A lone valine, with a proline beside it, gives this target's binding site a small nonpolar patch among charged and polar side chains. The target is a DUF465 domain-containing protein from Alcanivorax, and the binder is an antibody Fv made of a VH and a VL domain. All structures here are models, and the binding outcomes were likewise estimated by computation from predicted interfaces; none has been measured.

Target sequence: MLGENHSIHHEFPDLHEKIDLLSREDPVFREQILEHDKLDKQIRGLEMRESPVADAQMETMKHQRLQLKDHIYQRLMRTD

Starting binder: VH: QVQLVQSGAEVKKPGASVKVSCKASGYTFTNSVIHWVRQAPGQGLEYMGWIFPSSGTTNYAQKFQGRVTMTRDTSISTVYMEVRRLRSDDTAVYYCATSKKRDFVWGQGTLVTVSS VL: DIVMTQSPSSLSASVGDRVTITCRASQNIDDFLHWYQHEPGKAPKLLIYAATNLKGGVTSRFSGSGSGTDFTLTISTLQPEDFATYYCLQTLRLPLTFGGGTKVDIK

Predicted complex (target, then binder):
């Protein structure tokens, strides 16, 4: 059973064009996308195994992923 | 018009600190990253790091870790960059910049001179 | 960090000369390479973005080429206003890194 994909493109399906444009234009935004999606892949890998990581480490990783998603969302919603 | 206006030139002694301000206008301040870059006399451009004003999140280039602090005041659309324990090789023009359509909008620069 | 090696560090040239400046990246940066002109006392001015694209309002005497690791800025016919220092900048990865600069002086 595969863990659910939470990549930024999957989280914001209606914003693909803006995500791609901002990733080209803003190196901080691009690094946040890369970091988020790397972290998401790591979390999915751990959730799919029967050899779990300590609960505190997993919760920390999920917290970091959420913080990155929130920063990315704020950038996607700016009106300028 | 996106505009960044920086504080004026400063003269400091070695060991002191300097805090340069960068006031933003013409866009939504809290949604745009501010970068800092410097140029020492006769040298090239050197990247220092960035601040995201919404969260106050910062990232410093490794050379500047431990000596540089970036902060913001969202009520006046201003970021600050402070360099502590100044050395003579910190003499430079310091620039703030924010990205716009694959370019940066740059502040006018702030000369910081460190001399004994 | 991605190291940008720019050459030459300086050159002397006459009005009308063709000038070529190169940057080499320490790893593949695709087309995330930009060329800036810088005059003392002024902010850097973008000339070429994404390796090859002329910024709107910049004279067509400037052109950029290359991708991956090797990039070139060319000034086809040097003019008096082109005597400045030129920098490449990579924006693929943080920290952003500049080339060491090329000072173009009058001969």
């Amino acid at each position: 059973m595969l863990g659910e994909n939470h990549s930024i493109h999957h989280e914001f399906p209606d914003l693909h064009e803006k995500i791609d444009l901002l990733s080209r234009e803003d190196p901080v935004f691009r690094e946040q996308i890369l970091e988020h999606d790397k972290l998401d892949k790591q979390i999915r890998g751990l959730e799919m195994r029967e050899s779990p990581v300590a609960d505190a480490q997993m919760e920390t990783m999920k917290h970091q992923r959420l913080q990155l998603k929130d920063h990315i969302y704020q950038r996607l919603m700016r009106t300028d | 018009q996106v505009q960044l206006v920086q504080s004026g030139a400063e003269v400091k002694k070695p060991g002191a600190s300097v805090k340069v301000s960068c006031k933003a206008s013409g866009y939504t301040f809290t949604n745009s990253v501010i970068h800092w870059v410097r140029q020492a006399p006769g040298q090239g451009l050197e990247y220092m790091g960035w601040i995201f004003p919404s969260s106050g999140t910062t990232n410093y280039a490794q050379k500047f870790q431990g000596r540089v602090t970036m902060t913001r005041d969202t009520s006046i659309s201003t970021v600050y960059m402070e360099v502590r324990r100044l050395r003579s090789d910190d003499t430079a023009v310091y620039y703030c910049a924010t990205s716009k359509k694959r370019d940066f909008v740059w502040g006018q620069g702030t000369l910081v001179t460190v001399s004994s | 960090d991605i190291v940008m090696t720019q050459s030459p560090s300086s050159l002397s040239a006459s009005v009308g000369d063709r000038v070529t400046i190169t940057c080499r990246a320490s790893q593949n940066i695709d087309d995330f390479l930009h060329w800036y002109q810088h005059e003392p006392g002024k902010a850097p001015k973008l000339l070429i973005y994404a390796a090859t694209n002329l910024k709107g309002g910049v004279t067509s005497r400037f052109s950029g080429s290359g991708s991956g690791t090797d990039f070139t800025l060319t000034i086809s016919t040097l003019q008096p206003e082109d005597f400045a220092t030129y920098y490449c900048l990579q924006t693929l990865r943080l920290p952003l890194t500049f080339g060491g600069g090329t000072k173009v002086d009058i001969k």

Residues are numbered sequentially along each chain. In the starting model, target V28 was covered by VH V33, VH W50 and VL L94, while VL D31 and VL R93 formed salt bridges with target R24 and E31. Each variant below was compared with the parent sequence, meaning the best design up to that point.

### VH S32M

When S32M was introduced into CDR-H1 of the parent sequence, predicted binding to the target held steady. S32 had made no lasting contact, and M32 only grazed target R78. Elsewhere, VH Y27 settled against D80, while VH F52 lost its contact with R75 and VL L94 its backbone hydrogen bond to E31. Methionine's uncharged side chain probably had little to offer an arginine. The parent kept S32.

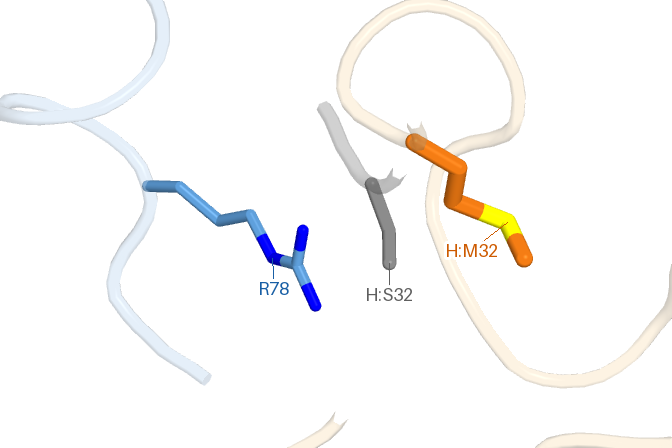
VH S32M near target R78, with the old side chain in gray, the new one in orange and the target in blue. These views use one predicted model apiece and draw its polar contacts as dashes; the text goes by what most predictions agree on, which may be fewer bonds.

### VL D31P

Per the model, D31P in CDR-L1 probably impaired recognition of the target, and by a large margin. D31 had formed a salt bridge with target R24. Proline carries no charge, so that pairing could not survive, which is the likely reason for the decline. The variant gave no reliable binding arrangement, so any replacement contacts could not be read. D31 stayed.

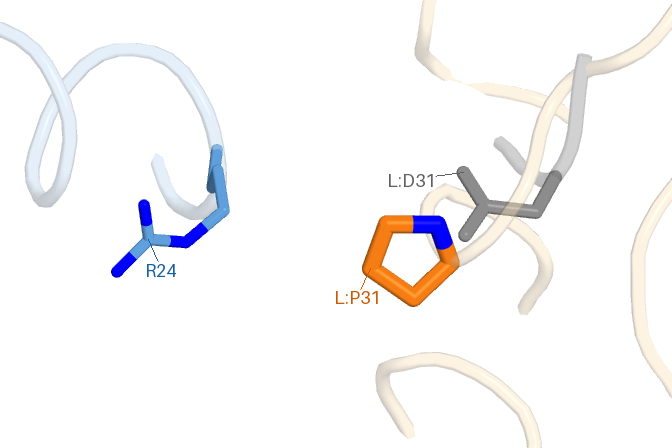
VL D31P beside target R24.

### VH Y27L, VL L92M and VL L94Y

In terms of binding the target, this triple swap of Y27L in CDR-H1 with L92M and L94Y in CDR-L3 presumably made the binder far inferior to the parent sequence. Y27 had only brushed target D80. L92 had made a backbone hydrogen bond to R30, and L94 had lain against P27, V28 and E31 with a backbone hydrogen bond to E31. The model could not place the variant dependably. L94 had the most contacts to lose, but the three swaps were not separated, so none can be blamed. All were dropped.

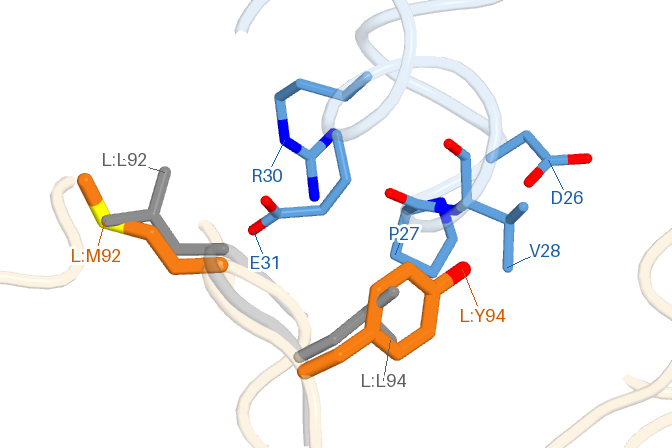
VL L94Y and L92M, laid onto the earlier design's pose, near target D26, P27, V28, R30 and E31.

### VH S55Y

The S55Y change in CDR-H2 seemed, by prediction, to help. S55 had rested on target H71; Y55 covered both H71 and D70. The larger aromatic side chain probably supplied that extra contact surface. Nearby, VH Y27 now met R78, N31 met Q74, and S32 hydrogen-bonded to R78. The contact between F52 and R75 and the backbone hydrogen bond from VL L94 to E31 were lost. Y55 was carried forward into the parent sequence.

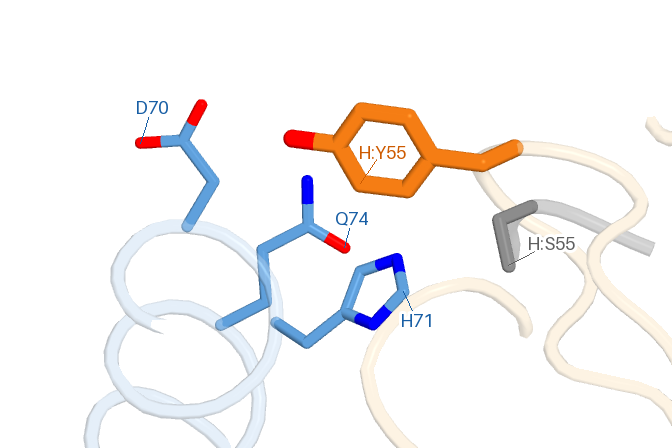
VH S55Y near target D70, H71 and Q74.

### VH N31S and S99L

The pair N31S in CDR-H1 and S99L in CDR-H3 was predicted to be favorable for binding. N31 had touched target Q74 and R78, and its side chain had hydrogen-bonded to the backbone of Q74; S31 kept only the contact with R78. S99 had offered a backbone hydrogen bond to R78, which L99 retained while also lying against D26. Leucine's added bulk may have outweighed what the smaller serine gave up, but the two swaps were never tested apart. Both were carried forward.

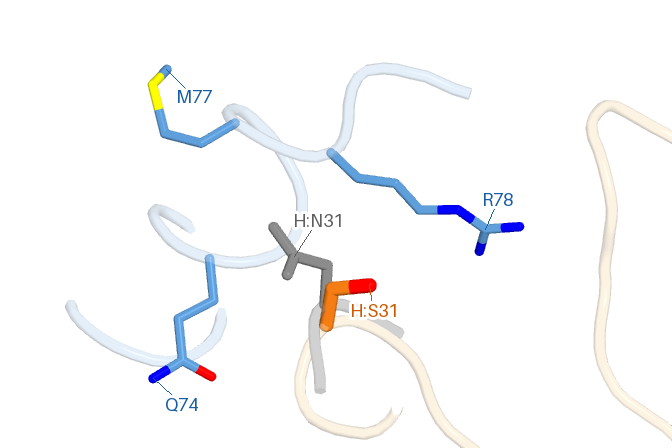
VH N31S near target Q74, M77 and R78.

### VH F52L and R102S

With F52L in CDR-H2 and R102S in CDR-H3, the binder was likely on par with the parent sequence, according to the prediction. L52 still lay against target H71, as F52 had. R102 had formed a salt bridge with E25, whereas S102 merely skimmed it. VH Y55 and T57 also came away from H71. The contacts do not explain why these losses left the prediction level. Neither swap was kept.

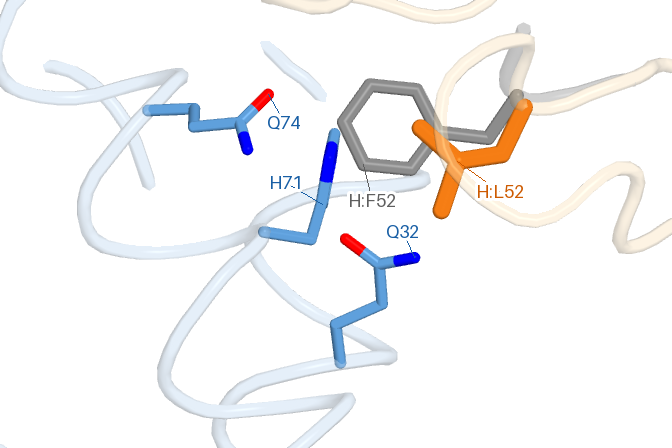
VH F52L near target Q32, H71 and Q74.

### VH R102S

When R102S was introduced alone into the parent sequence, predicted binding to the target declined. The salt bridge to target E25 again gave way to a glancing contact, and serine's lack of charge is the probable reason. Hydrogen bonds from S32 and the L99 backbone to R78, and from Y55 to D70, were also lost. New contacts appeared from F52 to R75 and from Y55 to Q74, along with a backbone hydrogen bond from S31 to R75. Why the same swap was neutral alongside F52L is unclear. R102 stayed.

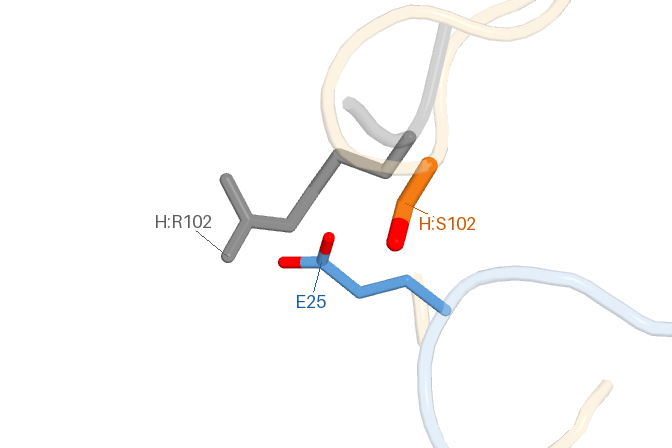
VH R102S beside target E25.

### VH T30V, S31T and Y55A

Per the model, the combination of T30V and S31T in CDR-H1 with Y55A in CDR-H2 probably enhanced recognition of the target. T30 had only grazed Q74, and V30 made no lasting contact. S31 had touched R78; T31 lay against Q74 and added a backbone hydrogen bond to R78. Y55 had covered Q67, D70 and H71 and hydrogen-bonded to D70, but A55 reached only H71. VH T28 gained contact with R78 and hydrogen bonds to D80 through both backbone and side chain, while L99 lost its backbone hydrogen bond to R78. New polar contacts in CDR-H1 may have compensated for the lost tyrosine, though no single swap can be credited. All three were carried forward.

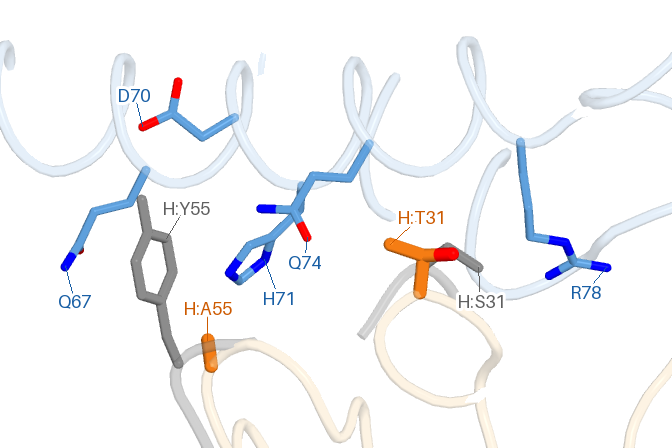
VH S31T and Y55A near target Q67, D70, H71, Q74 and R78.

### VH L99I and VL R93Y

In terms of binding the target, L99I in CDR-H3 together with R93Y in CDR-L3 presumably made the binder far inferior to the parent sequence. L99 had lain against target D26; I99 shifted to P27. R93 had formed a salt bridge with E31, but Y93 only brushed R30. The T31 backbone hydrogen bond to R78 disappeared, and VH S54 exchanged a hydrogen bond to Q74 for one to H71. R102 did gain surface contact with E25. Losing the charge opposite E31 is a plausible cause, but the swaps were not isolated. Neither was kept.

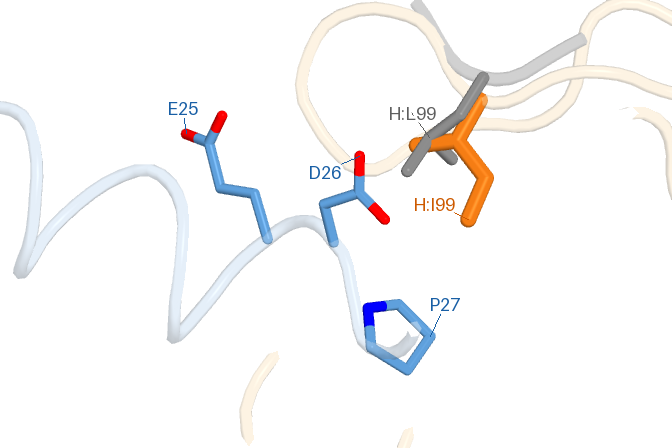
VH L99I near target E25, D26 and P27.

### VL L94Q

The L94Q change in CDR-L3 seemed, by prediction, to hurt, and badly. L94 had lain against target V28 and E31. Glutamine is polar and probably a poor partner for the valine. No trustworthy arrangement emerged for the variant, so its own contacts remain unknown. L94 stayed.

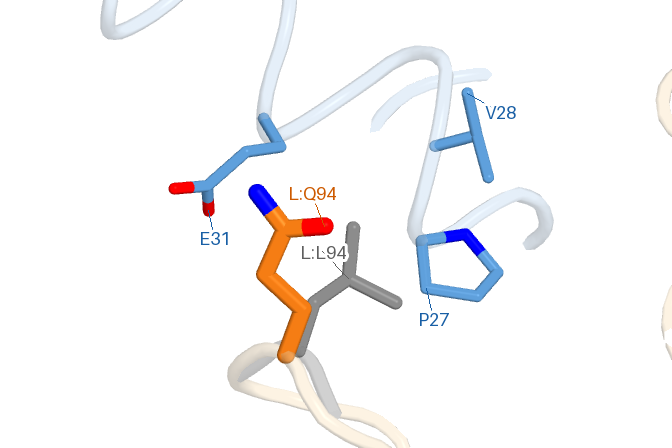
VL L94Q, laid onto the earlier design's pose, near target P27, V28 and E31.

### VH F52L

Tested alone, F52L in CDR-H2 was predicted to be neutral for binding. F52 had lain against target H71 and Q74; L52 kept H71 only. Leucine is also nonpolar and sizeable, which may be why the swap was tolerated. The model also lost the hydrogen bond from S54 to Q74 and the salt bridge from VL R93 to E31, and the contacts do not show what offset them. The parent kept F52.

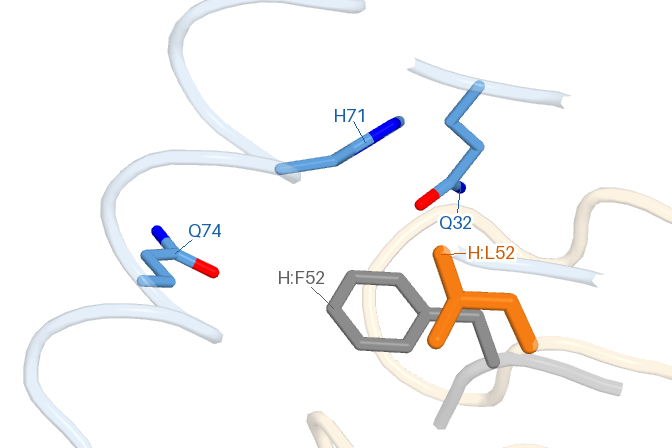
VH F52L, tested alone, near target Q32, H71 and Q74.

### VH S32W

S32W in CDR-H1 made the binder likely better than the parent sequence, again by prediction. S32 had hydrogen-bonded to target R78. W32 instead lay against R78 and D80 and hydrogen-bonded to D80. Tryptophan probably helped by combining a broad aromatic surface with hydrogen-bonding ability. T31 moved its contact from Q74 to R78, T28 left R78, and R102 gained surface contact with E25. W32 was carried forward.

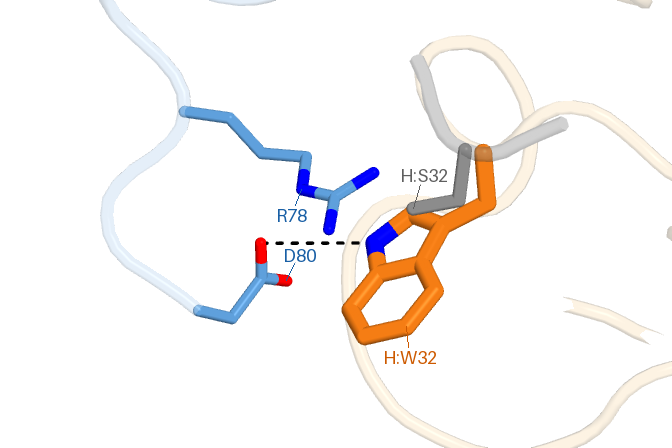
VH S32W near target R78 and D80.

### VH F52I

When F52I was introduced into CDR-H2 of the parent sequence, predicted binding to the target declined. F52 had lain against target H71 and Q74, whereas I52 just grazed H71 and Q32. T31 also lost its contact with R78. Isoleucine is as nonpolar as leucine, so its different shape probably mattered more than its polarity. F52 stayed.

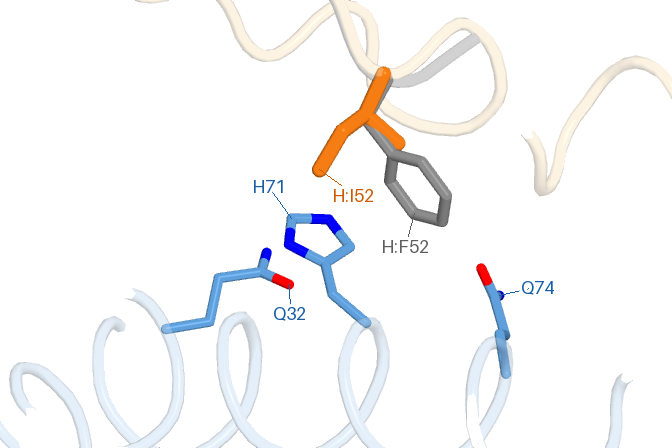
VH F52I near target Q32, H71 and Q74.

### VL A50W

Per the model, A50W in CDR-L2 probably left recognition of the target intact. A50 had skimmed target R24, and W50 lay against both R24 and E25. That added contact brought no predicted gain, and the contacts do not say why. The parent kept A50.

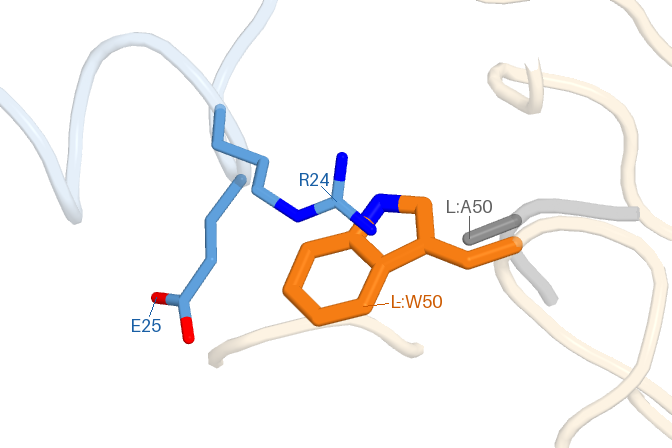
VL A50W near target R24 and E25.

### VH Y27F, VH W50I and VL L92P

In terms of binding the target, the swaps Y27F, W50I and L92P presumably made the binder far inferior to the parent sequence. Y27 had brushed target D80, W50 had covered V28, and L92 had made a backbone hydrogen bond to R30. The variant had no dependable modelled placement. Isoleucine offers V28 less surface than tryptophan, a possible contributor, but the three swaps cannot be told apart. None was kept.

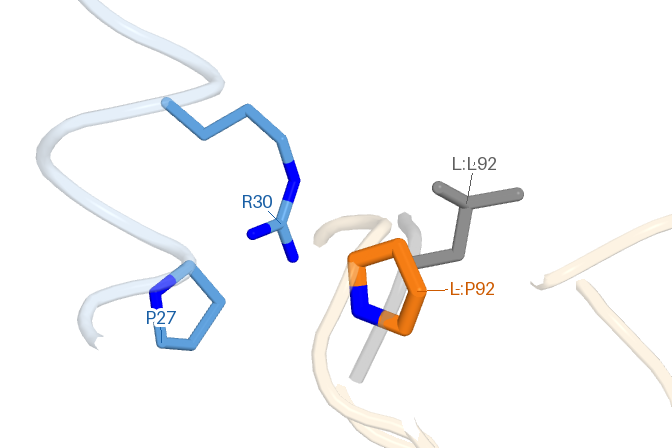
VL L92P, laid onto the earlier design's pose, near target P27 and R30.

### Final design

The best design overall was the parent sequence carrying W32. Relative to the start, its VH had T30V, N31T, S32W, S55A and S99L, and its VL was unchanged. It was predicted to bind far better than the starting binder.

Final binder: VH: QVQLVQSGAEVKKPGASVKVSCKASGYTFVTWVIHWVRQAPGQGLEYMGWIFPSAGTTNYAQKFQGRVTMTRDTSISTVYMEVRRLRSDDTAVYYCATLKKRDFVWGQGTLVTVSS VL: DIVMTQSPSSLSASVGDRVTITCRASQNIDDFLHWYQHEPGKAPKLLIYAATNLKGGVTSRFSGSGSGTDFTLTISTLQPEDFATYYCLQTLRLPLTFGGGTKVDIK

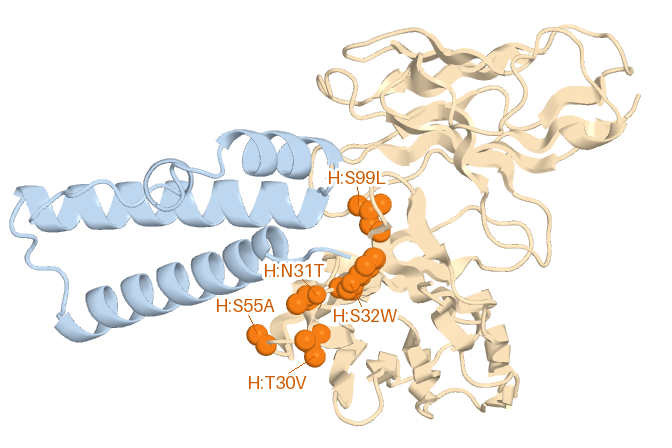
The whole final complex, with the target in pale blue, the binder in pale orange and the side chains that differ from the start as orange spheres.

### What this target wants from a binder

The predictions favored a nonpolar core around target P27 and V28, ringed by matched charges. VL L94 was central to that core: glutamine there was strongly unfavorable, and tyrosine failed too, though only in company. VH W50 and V33 also covered V28, but W50 was tested only within a failed triple.

Around the core, the predictions favored an acidic residue at VL 31 facing R24. They also favored arginine at VH 102 facing E25, with the caution that its loss was tolerated once, alongside F52L. Arginine at VL 93 suited E31, although its one replacement came with a second swap.

At the edge formed by R78 and D80, VH 32 did best with tryptophan; methionine added nothing. Against H71, VH 52 accepted phenylalanine or leucine but not isoleucine. VH 55 improved with tyrosine, yet alanine was later accepted in a favorable combination, so its preference remains open. So does that of VH 99, where leucine and isoleucine were each tested only with other swaps.

The predictions advise against uncharged residues where a salt bridge stands, polar ones against V28, and the assumption that more contact alone brings stronger binding.